Mutating a minibinder against a YbaK domain protein

The target was a YbaK/aminoacyl-tRNA synthetase-associated domain-containing protein from Secundilactobacillus.

Target sequence: MTQQQLVFDFLGKLNIQYVVVFHRAVFTVDEIDFKTPGSQVKNLLLKSGDRYYLLIMRDDRRANFKKIAHQLGEKRLSFATSEQLQSLMGVMPGSVTPFGLLNDVAHCVTVLIDAEIDRNAPIGFHPNVNTATVVLAYSDFVRVLKALKRDPKRLIVS

Starting binder: MEESEVDEEKLRYFLKKIPKRKGEIPINLGSPPKELRGVTLELNKVLSGKVSSEEAEKIIKKVAKRISPKFLRLLEGVLKSLE

Predicted structure:
């Protein structure tokens, strides 16, 4: 069973309605690179020591690590390495997605959500492959996180 | 009037506006719970352009009665981003 089929099966078990867009990567970015309806987001795996944070934030903002660290009670944050991304979430740096949390069986990753993301707008993420995007309601995204045993924290990130 | 009803005309309008590329359609609807699978397959038929206008209308009417306003908003958003 493929990585993306595991994501689809997971969503099906939760009885979540979603839309999948498949994009062809090869010849033009513009023909394949569509913008997700609603919130345009990026996903960053951050760390402080052995604590890991998946930050989901607006694409058009820059993360303020000092401000984020302060809200978390951390002294400092940095990006996780590519090796840590692969080990914890089974993804590459350009393909980070909250669906990679299916691979975090030790529950090492805490989810952070940019407070500027509109909870009434849909949101999209790769289903652990970079040739597709799953679009779902924000409330269903929260249901996904809860099913993965995550209690997301909303904070000011920029 | 009723906010839970899906707007057939809006659904029809967006499905007709999607530019068709020769060959495969770049979008598939997800694999929802088994009870909704037939709806997804029928919508994909309309999106493929392989059914007559008459059959497409029957599918749109049937689908509009079975999907939620939440799902329609997701579909509309995706279809608009493909324009």
């Amino acid at each position: 069973m493929t990585q993306q089929q595991l994501v689809f099966d997971f969503l099906g078990k939760l009885n979540i309605q979603y839309v999948v867009v498949f994009h062809r990567a090869v010849f033009t970015v513009d023909e394949i690179d569509f913008k997700t309806p609603g919130s345009q987001v990026k996903n960053l795996l951050l760390k402080s020591g052995d604590r890991y944070y998946l930050l989901i934030m607006r694409d058009d903002r820059r993360a303020n690590f000092k401000k984020i660290a302060h809200q978390l009670g951390e002294k400092r944050l940095s990006f996780a390495t590519s090796e840590q991304l692969q080990s914890l979430m089974g993804v590459m740096p350009g393909s980070v997605t909250p669906f990679g949390l299916l691979n975090d069986v030790a529950h090492c990753v805490t989810v952070l959500i940019d407070a500027e993301i509109d909870r009434n707008a849909p949101i999209g993420f790769h289903p652990n492959v970079n040739t597709a995007t799953v679009v779902l309601a924000y409330s269903d995204f929260v249901r996904v996180l809860k099913a993965l045993k995550r209690d997301p924290k909303r904070l000011i990130v920029s | 009037m009723e906010e839970s009803e899906v707007d057939e005309e809006k659904l029809r309008y967006f499905l007709k506006k999607i530019p068709k590329r020769k060959g495969e359609i770049p979008i598939n609807l997800g694999s929802p719970p088994k009870e909704l699978r037939g709806v997804t397959l029928e919508l994909n038929k309309v999106l493929s352009g392989k059914v007559s206008s008459e059959e497409a209308e029957k599918i749109i009417k049937k689908v509009a009665k079975r999907i939620s306003p939440k799902f329609l908003r997701l579909l509309e958003g995706v279809l608009k981003s493909l324009e």

All structures and outcomes here were computed, with a predicted interface score standing in for laboratory measurements of binding.

The first mutant, Leu29Met/Lys70His, ranked worse than the starting binder, which remained the reference. On the binder's first strand, Leu29 had rested against the target's Val19, while Lys70, on its fourth helix, had met Ala137 and formed a salt bridge with Asp140. The mutant could not be placed reliably. Mostly uncharged histidine would replace that salt bridge poorly, though either mutation could have been responsible.

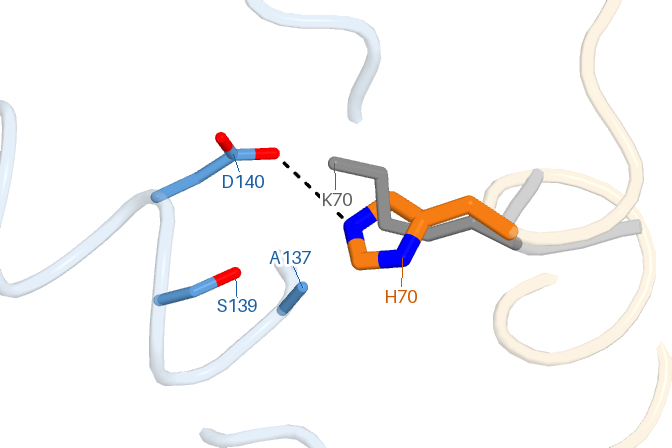
Lys70His near the target's Ala137, Ser139 and Asp140, with the old side chain gray, the new one orange and target residues blue. Here and below, any dashes link polar atoms that lie close in one sampled model; a bond that most other predictions lack is treated as absent in the text.

Pro26Ile/Leu82Lys was also inferior by the score, and its placement was uncertain. The binder's loop residue Pro26 had shared a backbone hydrogen bond with the target's Phe22, and Leu82, on the fourth helix, had grazed the target's Val21 and Phe34. Loosening the loop or putting charge beside hydrophobic residues might each have hurt.

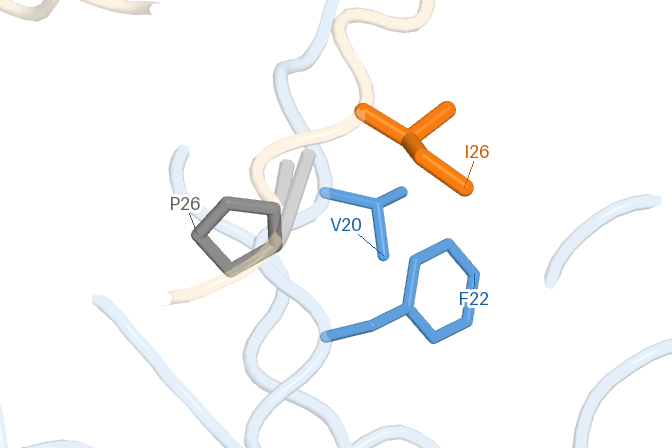
Pro26Ile overlaid on the earlier design's pose, beside the target's Val20 and Phe22.

Asn28Gln ranked better and became the reference. Both versions of this strand residue hydrogen-bonded to the target's Val20, backbone to backbone, and lay against Phe22. Unchanged contacts left the gain unexplained, although glutamine generally suits a strand better than asparagine does.

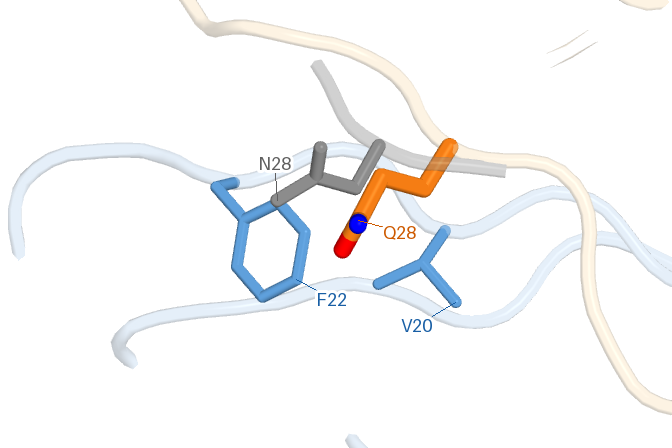
Asn28Gln with the target's Val20 and Phe22.

Pro26Met/Leu74Ile came out about level, so the reference stayed. Met26 kept the backbone bond to the target's Phe22 and also leaned against that residue. On the binder's fourth helix, Leu74 had contacted the target's Tyr18, Pro122 and Leu136, whereas Ile74 met Val19, Val135 and Leu136. This hydrophobic patch seemed to accept either branched side chain, unless the mutations offset each other.

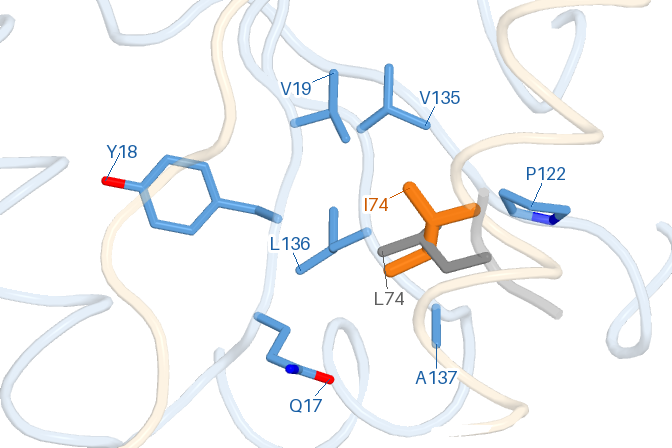
Leu74Ile among the target's Tyr18, Val19, Pro122, Val135 and Leu136.

Leu74Met ranked far worse. Leucine's fit against the target's Tyr18, Pro122 and Leu136 gave way to a complex with no dependable arrangement. Methionine is hydrophobic too, but longer and more flexible, which suggested that the patch favored a compact, branched shape.

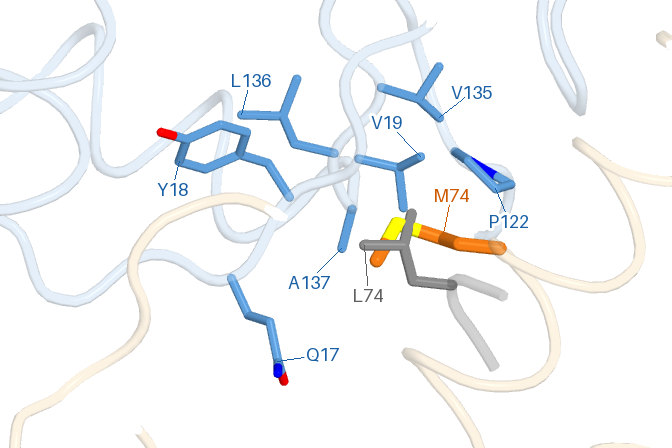
Leu74Met with target residues including Tyr18, Pro122 and Leu136.

Ser68Tyr was inferior to the reference. The small serine, in a binder loop, had only brushed the target's Gln17, and with tyrosine the binder's position became uncertain. A large ring may have been hard to accommodate there.

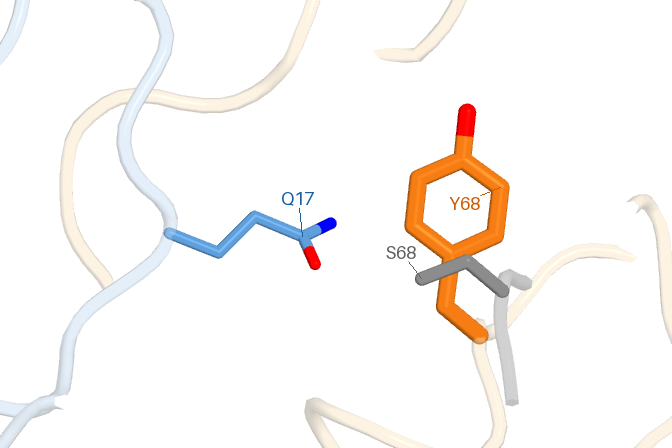
Ser68Tyr next to the target's Gln17.

Lys34Gln ranked worse as well. Lys34, on the binder's second helix, had made only glancing contact with the target's Asn15, and glutamine found no consistent partner. The lost positive charge may have mattered, but so faint a contact explained little.

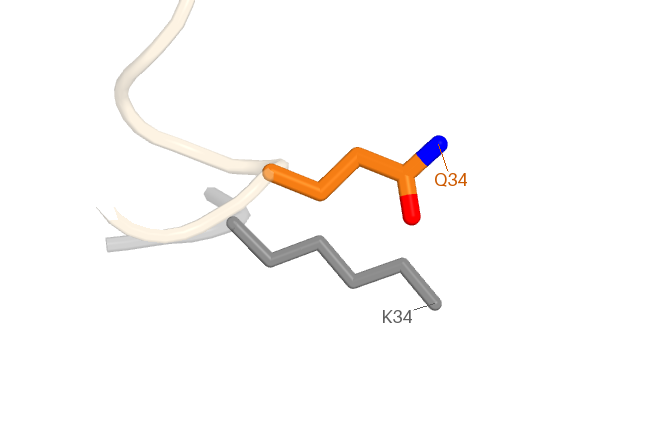
Close-up of the binder's Lys34Gln mutation.

Leu29Asp fell below the reference. Leucine had covered the target's Val19, while the aspartate mutant yielded no trustworthy placement. A charged group is a poor neighbor for valine, and aspartate also tends to disfavor strands, so both effects may have contributed.

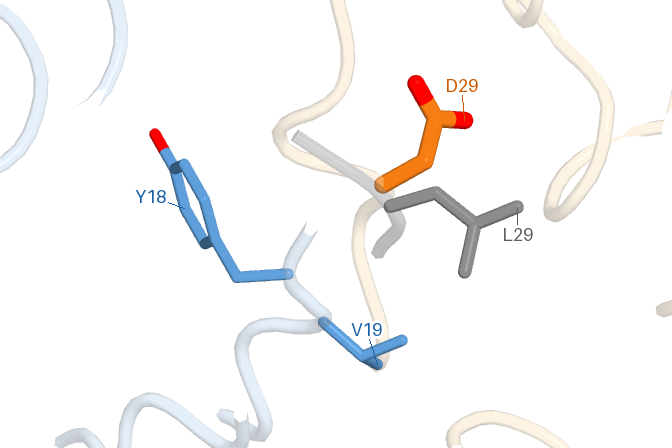
Leu29Asp beside the target's Tyr18 and Val19.

Leu74Asn/Leu75Glu ranked far worse and left the complex poorly defined. Leu74 had sat against the target's Tyr18, Pro122 and Leu136, with its helix neighbor Leu75 just reaching Val19. Polar and charged replacements probably suited this oily surface badly, though their shares of the loss could not be separated.

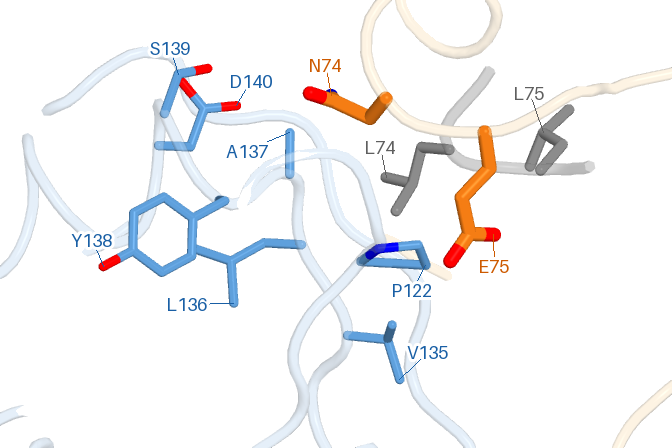
Leu74Asn/Leu75Glu overlaid on the earlier design's pose, near target residues including Pro122, Val135 and Leu136.

Phe71Tyr was far superior by the score and took over as the reference. Either ring, projecting from the fourth helix, lay against the target's Gln17. Elsewhere, the binder's Ser31 gained a hydrogen bond to the backbone of target Ile16, and Leu75 settled against Val19. The binder's Lys70 met Gln17 and no longer sat near the target's similarly charged Arg143. The added hydroxyl may have suited the polar surroundings and improved the seating, though no hydrogen bond from it to the target appeared.

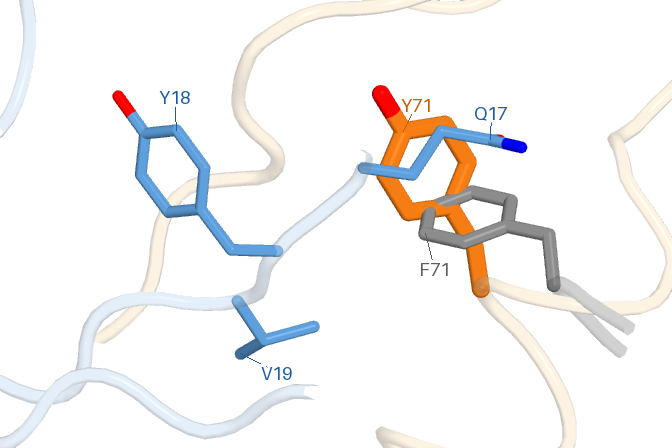
Phe71Tyr with the target's Gln17, Tyr18 and Val19.

Ser31Asp ranked far worse. In the loop after the binder's first strand, serine had bonded to the backbone of target Ile16 and rested on Tyr18, but aspartate merely skimmed Tyr18 and Val20. The binder shifted, making some new contacts while its Leu74 and Leu75 lost the target's Val19. Serine's hydroxyl can donate a hydrogen bond to a backbone carbonyl, whereas charged aspartate cannot, a plausible cause of the drop.

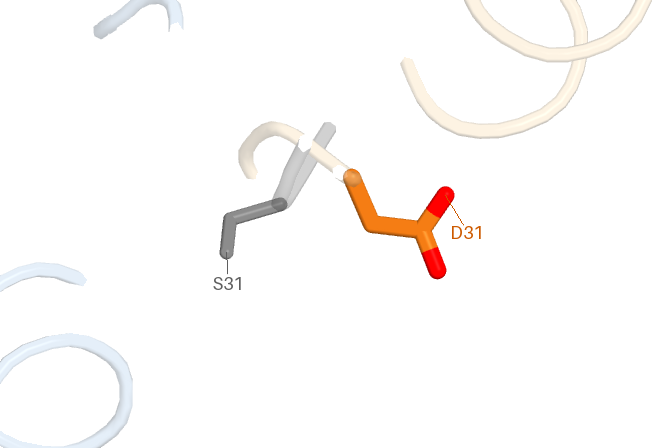
Ser31Asp, with the old binder superimposed on the new pose.

Pro33Ala proved inferior. This loop proline had touched the target's Gln17, and alanine made no lasting contact. Despite gains elsewhere, the binder lost the hydrogen bonds from Gly30 to target Tyr18 and from Ser31 to target Ile16. Proline's rigidity may have held that stretch in position.

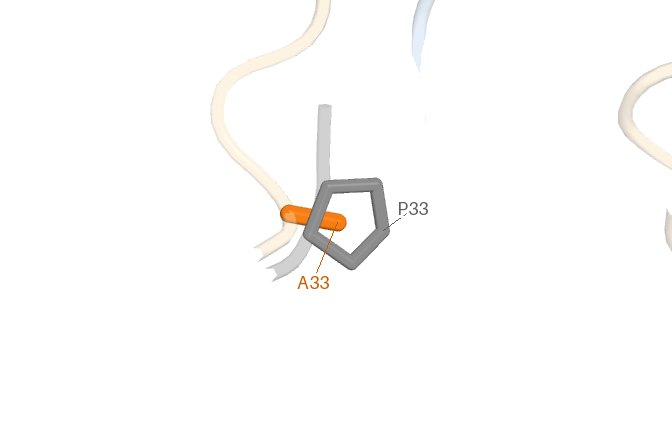
Pro33Ala, with the old binder superimposed on the new pose.

Gly38Pro/Thr40Val ranked better, and both mutations were carried into the new reference. Neither position, on the binder's second helix, contacted the target consistently before or after. The binder's Leu29 regained the target's Val19, while its Ser81 and Leu82 lost a hydrogen bond and a contact, respectively. Any benefit was presumably indirect, perhaps through the binder's own fold, and could not be assigned to one mutation.

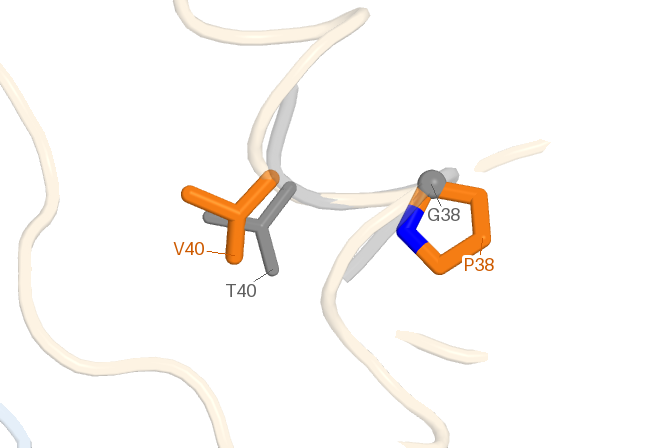
Close-up of the binder's Gly38Pro/Thr40Val mutations.

Ile27Ala was far inferior by the score. Isoleucine had reached from the binder's strand onto the target's Val21, whereas alanine scarcely met Val20 and Val21. Contacts rearranged elsewhere too, with the binder's Ser31 losing target Tyr18. A lone methyl group was probably too small to fill this hydrophobic spot.

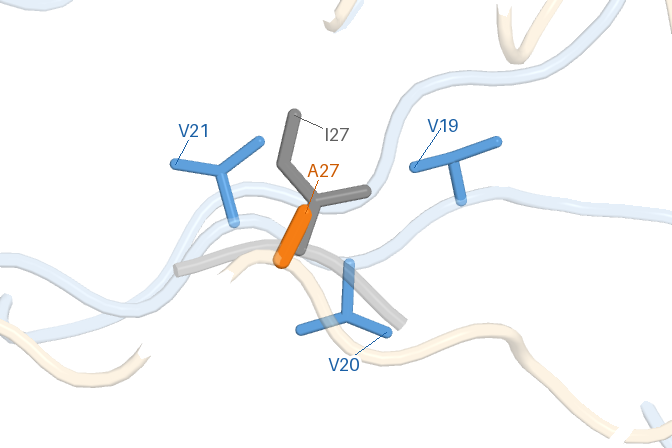
Ile27Ala opposite the target's Val19, Val20 and Val21.

Gln28Lys ranked about the same and was not adopted. Lysine preserved the backbone bond to the target's Val20 and the contact with Phe22. Given the earlier gain over asparagine, this position seemed to favor a longer side chain, whether its tip was neutral or positive.

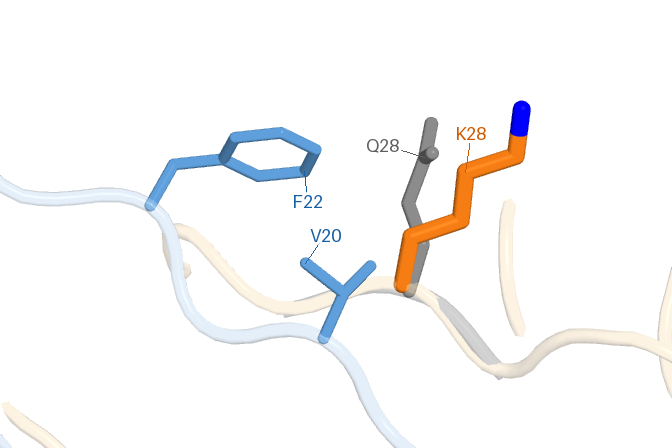
Gln28Lys with the target's Val20 and Phe22.

Pro26Gly/Ser31Asn ranked worse. Gly26 retained the backbone bond to the target's Phe22 but lost proline's snug contact with it. Ser31 had bonded to the backbones of target Gly12 and Ile16; asparagine still touched Tyr18 but kept only the Ile16 bond. The binder's Ile27 and Leu29 also lost the target's Val21 and Val19. Glycine's flexibility or asparagine's bulk could have unsettled the strand between them.

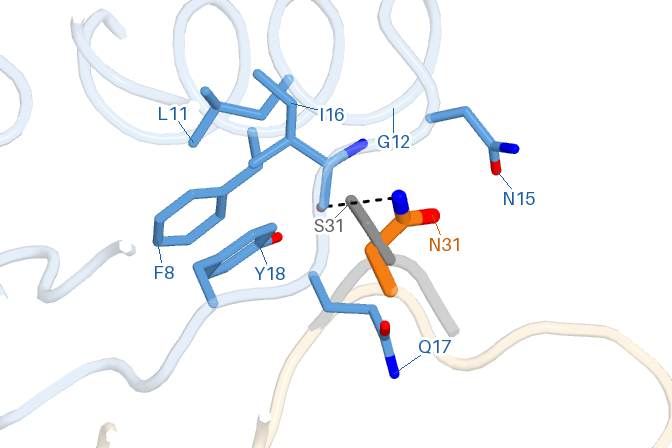
Ser31Asn among target residues including Gly12, Ile16 and Tyr18.

Gly30Asn was inferior to the reference. This strand position kept its backbone bond to the target's Tyr18, and asparagine added both a further hydrogen bond and close contact with that residue. However, the binder's Leu29 lost the target's Val19. Making room for a side chain may have cost more than the new interactions returned.

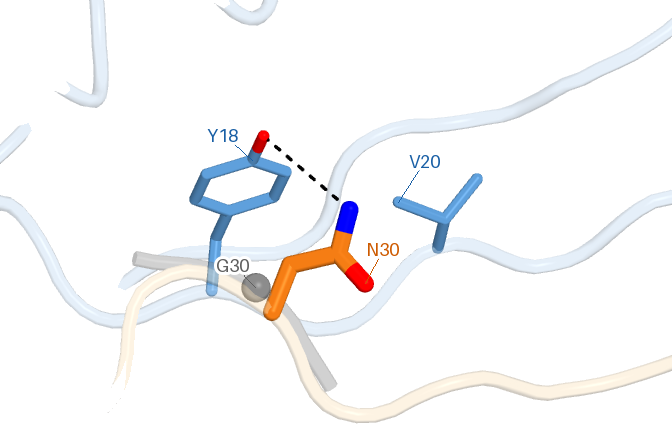
Gly30Asn beside the target's Tyr18 and Val20.

The best design overall was Asn28Gln/Gly38Pro/Thr40Val/Phe71Tyr. It ranked far better than the starting binder and had a confidently predicted interface.

Final binder: MEESEVDEEKLRYFLKKIPKRKGEIPIQLGSPPKELRPVVLELNKVLSGKVSSEEAEKIIKKVAKRISPKYLRLLEGVLKSLE

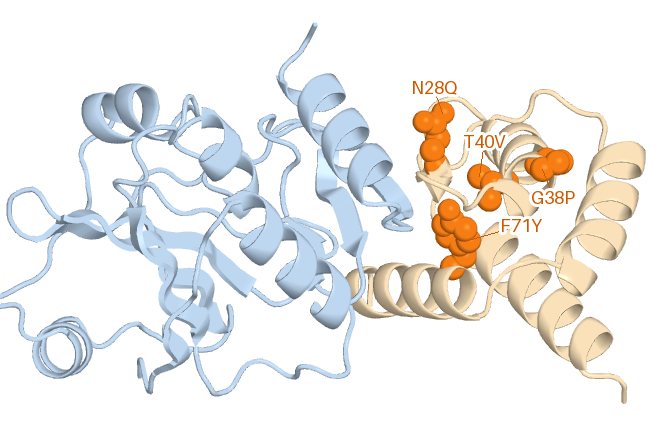
The final complex, with the target pale blue, the binder pale orange and side chains that differ from the start as orange spheres.

For this target, the predictions favored a binder strand paired with the target's own, using backbone bonds from binder positions 26, 28 and 30 to Phe22, Val20 and Tyr18. Along it, they preferred Ile27 and Leu29 over the target's valines, glutamine or lysine at 28, and glycine at 30. In the following loop, Ser31 supplied a small hydrogen-bond donor and Pro33 a rigid contact with the target's Gln17.

On the binder's fourth helix, they favored a branched hydrophobic residue at 74 for the patch around the target's Val135 and Leu136, flanked by Leu75 and Val78. Tyrosine was preferred at 71 beside target Gln17, and Lys70 paired with target Asp140. Away from the interface, Pro38 and Val40 were favored as a pair. The predictions argued against aspartate at 29 or 31, alanine at 27 or 33, a bulky ring at 68, glutamine at 34, and methionine at 74 or polar residues at 74 and 75 together.